# Designing a minibinder against the UPF0102 protein AUK58_02385

The target is AUK58_02385, a UPF0102 protein from Candidatus Moranbacteria, and the sequence used may be one domain of it. The site combines its N-terminal helical region with a β-strand edge near the C-terminus.

Target: MAKFFVQSLVGSLGEEIGCRYLREKGYKILTTNYCNTLGRRLGEIDIVAEKKKEIVFVEVKTRLGKKEDVIVPEANITKAKLHKLERIASCYLREKNCQTRTYYFDALAIIYDADIKKAFVRHLDHIFL

Starting 82-residue binder: MKEKEPDDIYEIEITGETLIVVLKNFFEYADDTEQVIEIMLAFFEVFELSPKQKKIFLKLLKKFSKKKKKKKKKKKKKKKKK

The predicted pose of the binder on its target:
Amino acid sequence: MAKFFVQSLVGSLGEEIGCRYLREKGYKILTTNYCNTLGRRLGEIDIVAEKKKEIVFVEVKTRLGKKEDVIVPEANITKAKLHKLERIASCYLREKNCQTRTYYFDALAIIYDADIKKAFVRHLDHIFL
Amino acid sequence: MKEKEPDDIYEIEITGETLIVVLKNFFEYADDTEQVIEIMLAFFEVFELSPKQKKIFLKLLKKFSKKKKKKKKKKKKKKKKK
Repeated sequence: MAKFFVQSLVGSLGEEIGCRYLREKGYKILTTNYCNTLGRRLGEIDIVAEKKKEIVFVEVKTRLGKKEDVIVPEANITKAKLHKLERIASCYLREKNCQTRTYYFDALAIIYDADIKKAFVRHLDHIFL
Repeated sequence: MKEKEPDDIYEIEITGETLIVVLKNFFEYADDTEQVIEIMLAFFEVFELSPKQKKIFLKLLKKFSKKKKKKKKKKKKKKKKK
């Protein structure tokens, strides 16, 4: 069984699902899988989007499961992860010359049900823990 | 039959075209034949694919496997000398 590939596949599918969800909600996708290009690599932001001139950095957590599993969200973002995301986001804002723009962080918790080929998305707005 | 779903849960239907795009990207970056086979097996197990989609995936598998087999043959060609 290709366990590591299944995780990577589910993650990639989740990012595509996340982009579709955000577009449906009126966001413009600016980039996906952003990595800082200058200095030491800090990590990755799954989706960078924009709505009403505000920039949102989105973390996507995707799992295989059933619709019932989405009621118990697994998309908790720790304070340590949030600090890491803030550093990467600062690199993005500098690279795009957008440091004066309002920005915030969201999370998407996604369950993919392979039996019915449907995804269930919960949007966690303004994640500050 | 018609149950109200929680208001904060959004449903999206996943098409076969989406799955094909994701698989193609993985095959382009996979490192060896075993990984390519594992990817294909996992894909067939997780996703229900049409016969046409399976043919596309098998073509990609064969392409990548040929590349990796060339590397493996070079490693195996020598025999112990006495």

All structures and outcomes here are computed predictions, with no affinity measurements behind them. Each mutant is built on and compared with the reference, the best design so far, which stays in place unless a mutant outperforms it. Changes always name binder residues.

## The helical face and the strand edge

The first mutant is T18->N + A42->V + E48->Q. Binder T18 grazes target L13, E16 and R20, A42 rests on target F5, and E48 makes a backbone hydrogen bond with target K117. It scores level with the reference. N18 hydrogen-bonds to target E16 and R20, V42 also reaches target V6 and L9, and Q48 bonds to target D115, all for no net gain.

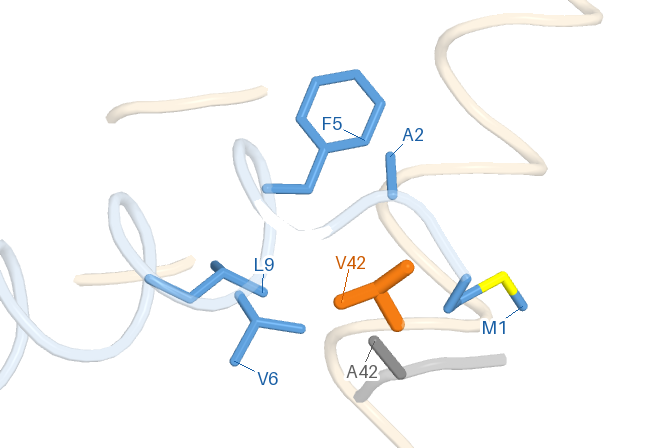
A42->V beside target F5, V6 and L9, with the old side chain gray, the new one orange and target residues blue. In every panel, a dashed line is a polar contact in that particular model; the text follows the consensus of the predictions, so the two can differ.

T18->I changes only that loosely engaged threonine in the binder's first helix. It outperforms the reference in silico and replaces it. Isoleucine lies against target R20, probably covering the nonpolar stem of the arginine better than threonine can.

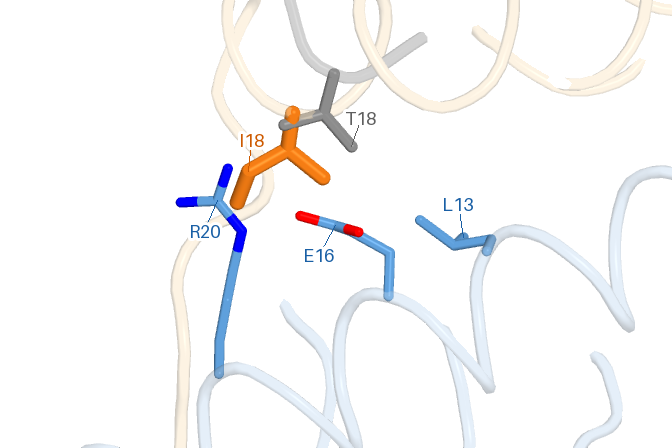
T18->I near target L13, E16 and R20.

In K2->I + D8->N + F26->V, the two loop residues only brush the target, while F26 covers target S8, L9 and S12. The mutant scores far above the reference, and all three changes carry forward. V26 keeps target S8 and L9, and binder V22 gains contact with target L9. A smaller side chain may let the helices sit together better, though no single change can be credited.

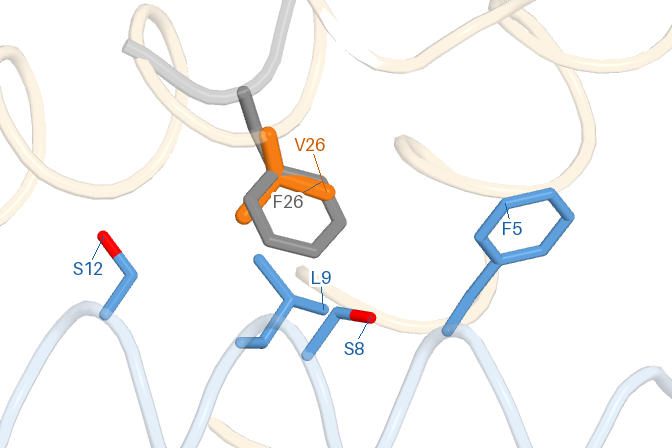
F26->V facing target S8, L9 and S12.

Next comes Y10->W + I14->V + G16->N. Binder Y10, in the strand, touches target Y21, E24 and V121. I14 contacts target L13, I17, Y112 and K117 through A119, while G16 has no lasting partner. This mutant outperforms the reference in silico and takes its place. W10 keeps the tyrosine's partners, V14 retains target L13, Y112 and the backbone bond to K117, and N16 stays free. Binder F47 gains contact with target L9 and K117, so improved seating is possible, but which change helps is unresolved.

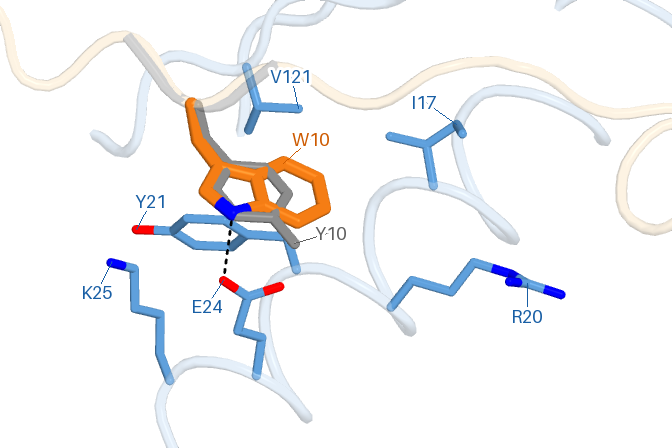
Y10->W among target Y21, E24 and V121.

## The binder's strand and flanking loops

V14->D + A42->S + L49->V alters the valine against target L13 and Y112, the alanine on target F5, and a leucine skimming target K117. It scores far below the reference. D14 loses its contacts, backbone bond included, S42 only grazes the target helix, and V49 remains peripheral. Placing charged or polar groups on nonpolar surfaces is the likely cost.

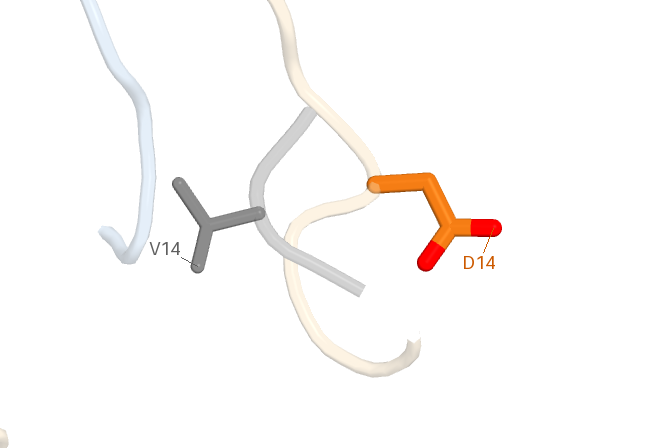
V14->D, with the old binder laid onto the new pose and no target residue close enough to draw.

E5->I replaces a loop residue with no persistent target partner. The score is essentially unchanged. I5 reaches target I71, but a contact on the fringe apparently adds little.

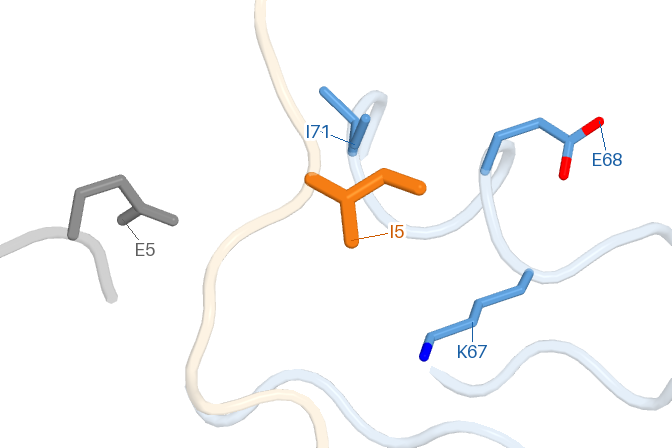
E5->I near target K67, E68 and I71, with the old binder laid onto the new pose.

In W10->Y + E13->P + K71->R, W10 lies on target Y21, E24 and V121, E13 brushes target K117 and K118, and K71 is off the interface. The mutant ties the reference. Y10 keeps the hydrogen bonds to target E24 and V121, and P13 and R71 engage no more than their predecessors. Either aromatic ring seems acceptable at position 10.

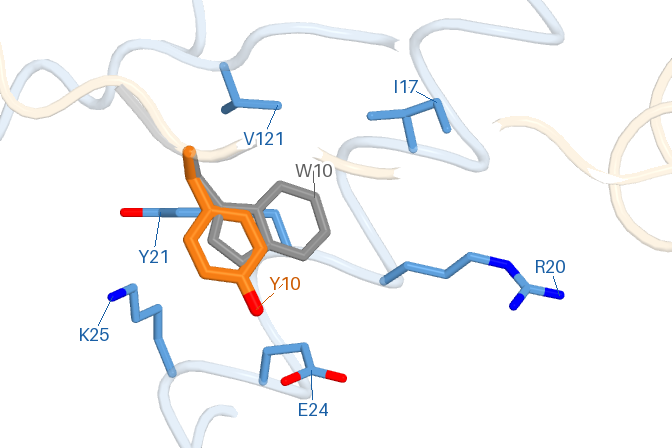
W10->Y beside target Y21, E24 and K25.

W10->Y + I12->E + I18->W pairs the same ring swap with changes to two isoleucines that touch target I17, with I18 also on target R20. It underperforms by a wide margin in silico. E12 forms a salt bridge with target R20 but leaves I17 and approaches the negative E24, while W18 spreads onto target E16. Since Y10 was just tolerated, the added charge or the bulk at 18 is the likelier cause.

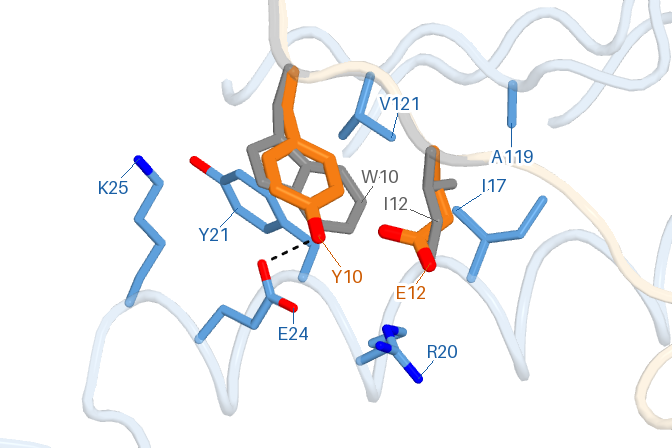
W10->Y + I12->E near target I17, R20, Y21 and E24.

## The binder's helices and their borders

I18->T + V22->A + E38->D shortens three side chains: I18 on target I17 and R20, V22 on target L9, S12 and L13, and E38 on target M1 and F5. The result scores below the reference. T18 hydrogen-bonds to target R20 but gives up I17, A22 loses target L9, and D38 loses target M1. Thinner nonpolar coverage would explain this, consistent with the earlier gain from isoleucine at 18.

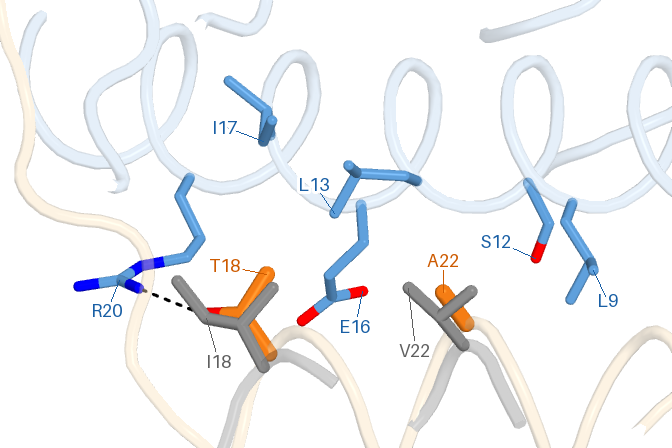
I18->T + V22->A along target L9, L13, I17 and R20.

F47->L changes a ring that spans target L9, L13 and Y112, at a residue that also makes a backbone bond with target K117. The mutant scores far below the reference. Leucine keeps Y112 and the bond but loses both target leucines, and binder I12, V14 and I18 also shed contacts. The ring probably fills the space between the target's helix and sheet, supporting its neighbours too.

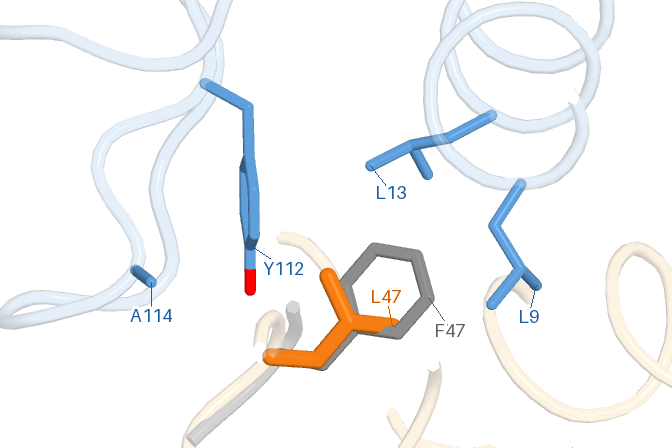
F47->L among target L9, L13 and Y112.

W10->Y + E38->M + E48->G involves the ring on target Y21 and E24, the glutamate on target M1 and F5, and E48, which touches target A114 near the negative D115. It underperforms the reference in silico. M38 keeps both partners, Y10 lacks the bond to target E24, and G48 loses target A114 while retaining its backbone bond. Glycine may loosen the loop, but the contacts single out no cause.

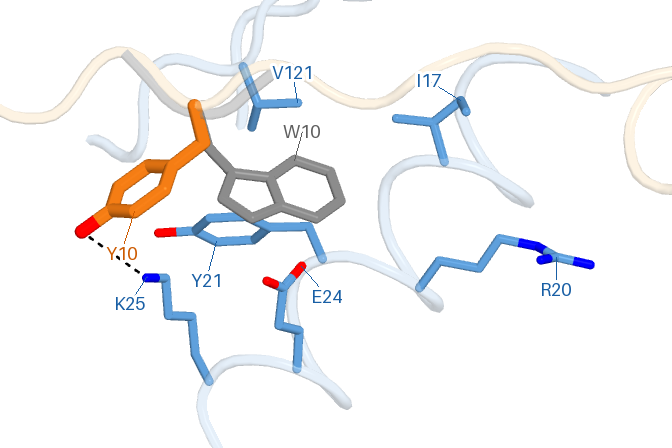
W10->Y near target Y21, K25 and V121.

W10->Y + E13->V + N25->D combines that ring swap with changes to E13, loosely beside target K117 and K118, and N25, which skims target S12. It scores about the same as the reference. V13 leans on target K118, and D25 bonds to target S12 but sits near the negative target E15. Y10 again lacks the bond to target E24, suggesting that bond is dispensable.

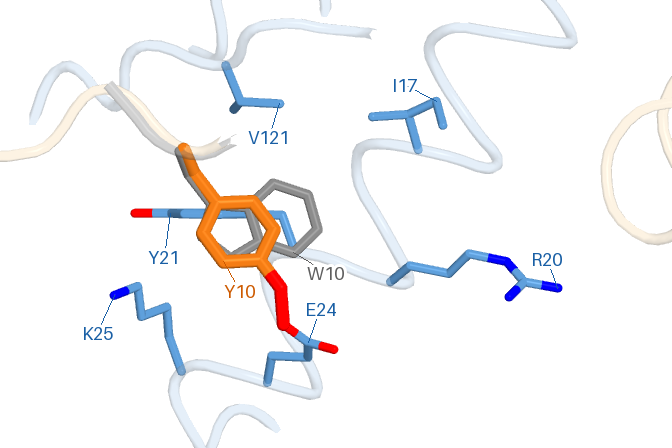
W10->Y with target Y21, E24 and V121.

In E13->K + A42->L + F47->N, E13 is peripheral, A42 meets target F5, and F47 bridges target L9, L13 and Y112. The mutant underperforms heavily in silico. The pose shifts, K13 stays marginal, L42 adds target M1, and N47 holds only a hydrogen bond to target K117. Losing the ring is probably enough, given the leucine result.

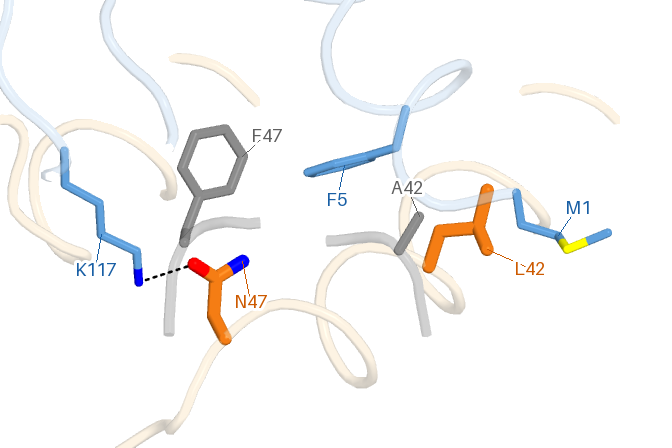
F47->N + A42->L near target M1, F5 and K117, with the old binder laid onto the new pose.

Q35->K + E38->Q + F47->G changes two residues on target F5, along with the same bridging phenylalanine. Its score falls far below the reference. K35 and G47 have no stable partners, and Q38 only grazes target F5. Both nonpolar patches lose cover, and the missing ring is again the leading suspect.

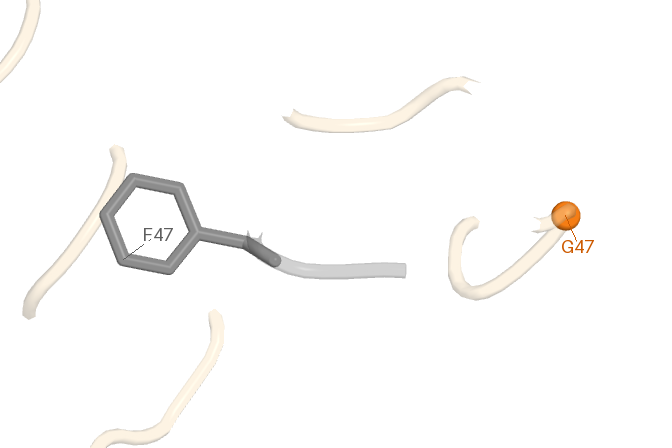
F47->G, with the old binder laid onto the new pose and no target residue close enough to draw.

V22->L + F43->V + L49->Q alters V22 on target L9, S12 and L13, F43 on target L9, and L49 at the edge of target K117. It scores far below the reference. The new residues keep the same partners, so their contacts do not explain the drop. Binder V26, F47 and E48 each lose an interaction, hinting that the redistributed bulk disturbs how the helices sit.

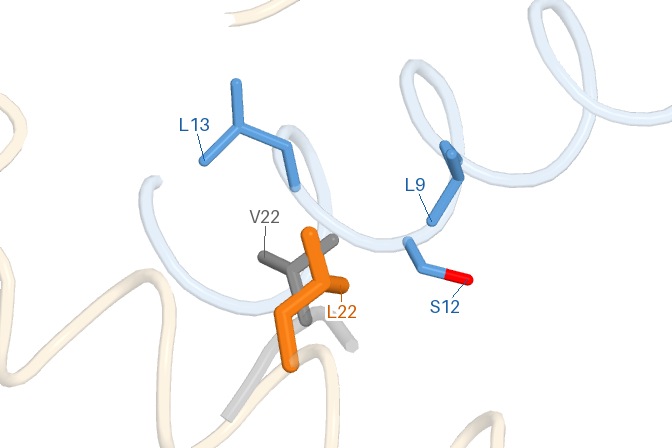
V22->L against target L9, S12 and L13.

## Across the strand and helix contacts

In V14->K + V26->I + E48->L, V14 touches target L13, Y112 and K117, V26 touches target S8 and L9, and E48 lies by target A114 and D115. The mutant underperforms sharply in silico. I26 adds target S12 and L48 removes a charge repulsion, but K14 trades its usual contacts for a backbone bond with target R20. As with aspartate, charge at 14 probably pulls the loop from its nonpolar seat.

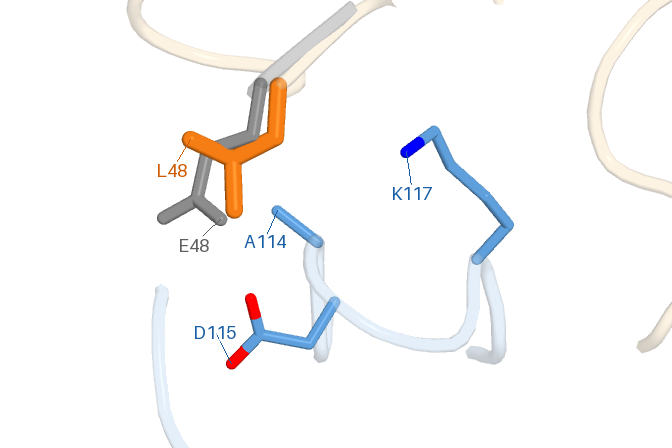
E48->L beside target A114, D115 and K117.

E13->D + V14->M + V46->F changes the glutamate near target K118, the valine on target L13 and Y112, and V46, which meets target V6 and L64. This scores far below the reference. D13 gains a salt bridge with target K118, M14 adds target I17, and F46 adds target V10. However, binder I12 and I18 both lose target I17, so the larger side chains may crowd out existing contacts.

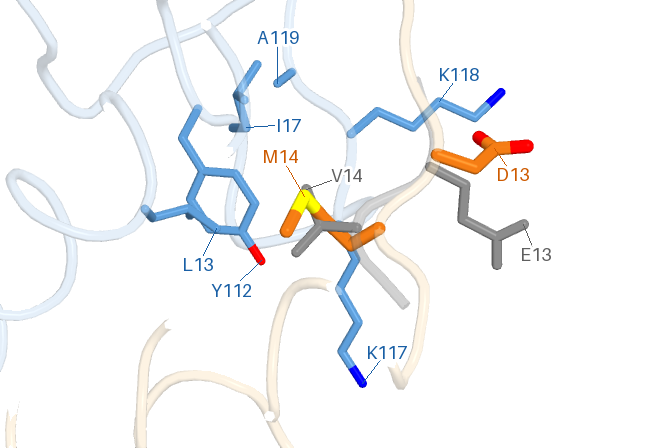
V14->M + E13->D among target L13, I17, Y112 and K118.

V22->F + V26->Q + E38->R replaces the two valines lining target S8 through L13 and the glutamate on target M1 and F5. In silico, it underperforms by a large margin. F22 extends to target E16, Q26 bonds to target S12 but loses S8, and R38 keeps only target F5. Binder I12, V14 and I18 lose nonpolar contacts, suggesting that the extra bulk props the helix away.

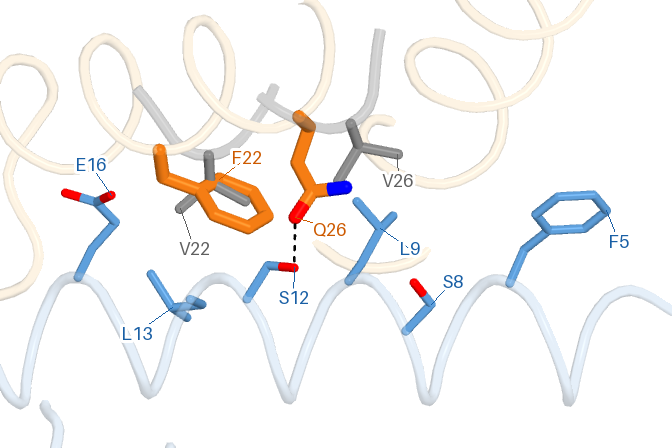
V22->F + V26->Q along target S8, L9, S12, L13 and E16.

W10->N + E17->N + I18->W changes the ring on target Y21, E24 and V121, a glutamate skimming target R20, and the isoleucine on target I17 and R20. The mutant scores far below the reference. N10 keeps its backbone pairing and target Y21 and bonds to target K25, but covers less surface. N17 disengages, and W18 keeps isoleucine's partners. Either the lost ring or the bulk at 18 could be responsible.

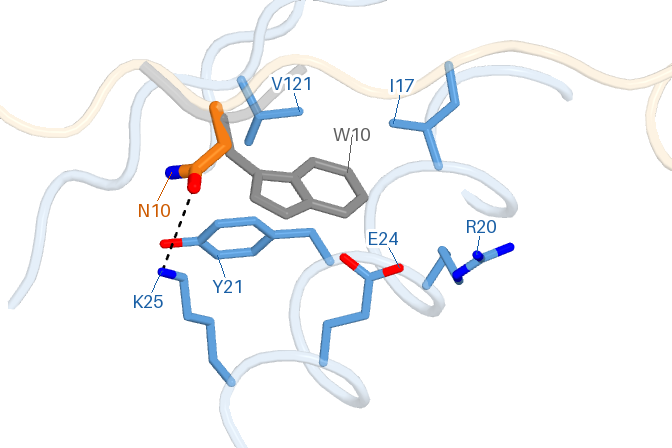
W10->N near target Y21, K25 and V121.

## What the target wants from a binder

The best design carries K2->I + D8->N + Y10->W + I14->V + G16->N + T18->I + F26->V. It scores far above the start, with a confidently predicted interface.

Best design: MIEKEPDNIWEIEVTNEILIVVLKNVFEYADDTEQVIEIMLAFFEVFELSPKQKKIFLKLLKKFSKKKKKKKKKKKKKKKKK

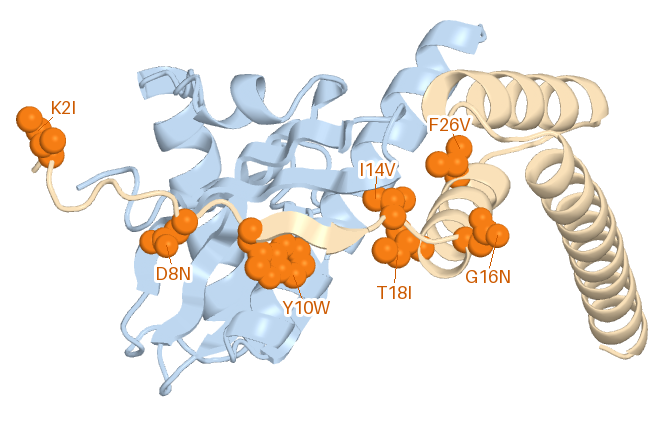
The whole final complex, with the target pale blue, the binder pale orange and side chains that differ from the start as orange spheres.

The predictions favor a binder strand whose positions 10, 12 and 14 pair through the backbone with target V121, A119 and K117. They favor tryptophan or tyrosine at 10 against target Y21, isoleucine at 12 against target I17, and a compact, branched nonpolar residue at 14 against target L13 and Y112. Binder I9 and E11 add contacts around target F120, though neither was varied.

On the binder's helices, the best-isolated preferences are phenylalanine at 47, bridging target L9, L13 and Y112, and isoleucine over threonine at 18, beside target R20. With less certainty, because the changes came in groups, the predictions favor valines at 22 and 26 along the target helix, F43 on target L9, V46 on target V6 and L64, and continued coverage of target F5.

The changes to avoid are removing the ring at 47 and, more tentatively, placing charge at 12 or 14 or adding bulk at 14, 18, 22 or 46. Extra hydrogen bonds, salt bridges and fringe contacts do not reliably improve the predicted binding, which appears to rest on closely fitted nonpolar side chains beside an intact strand pairing.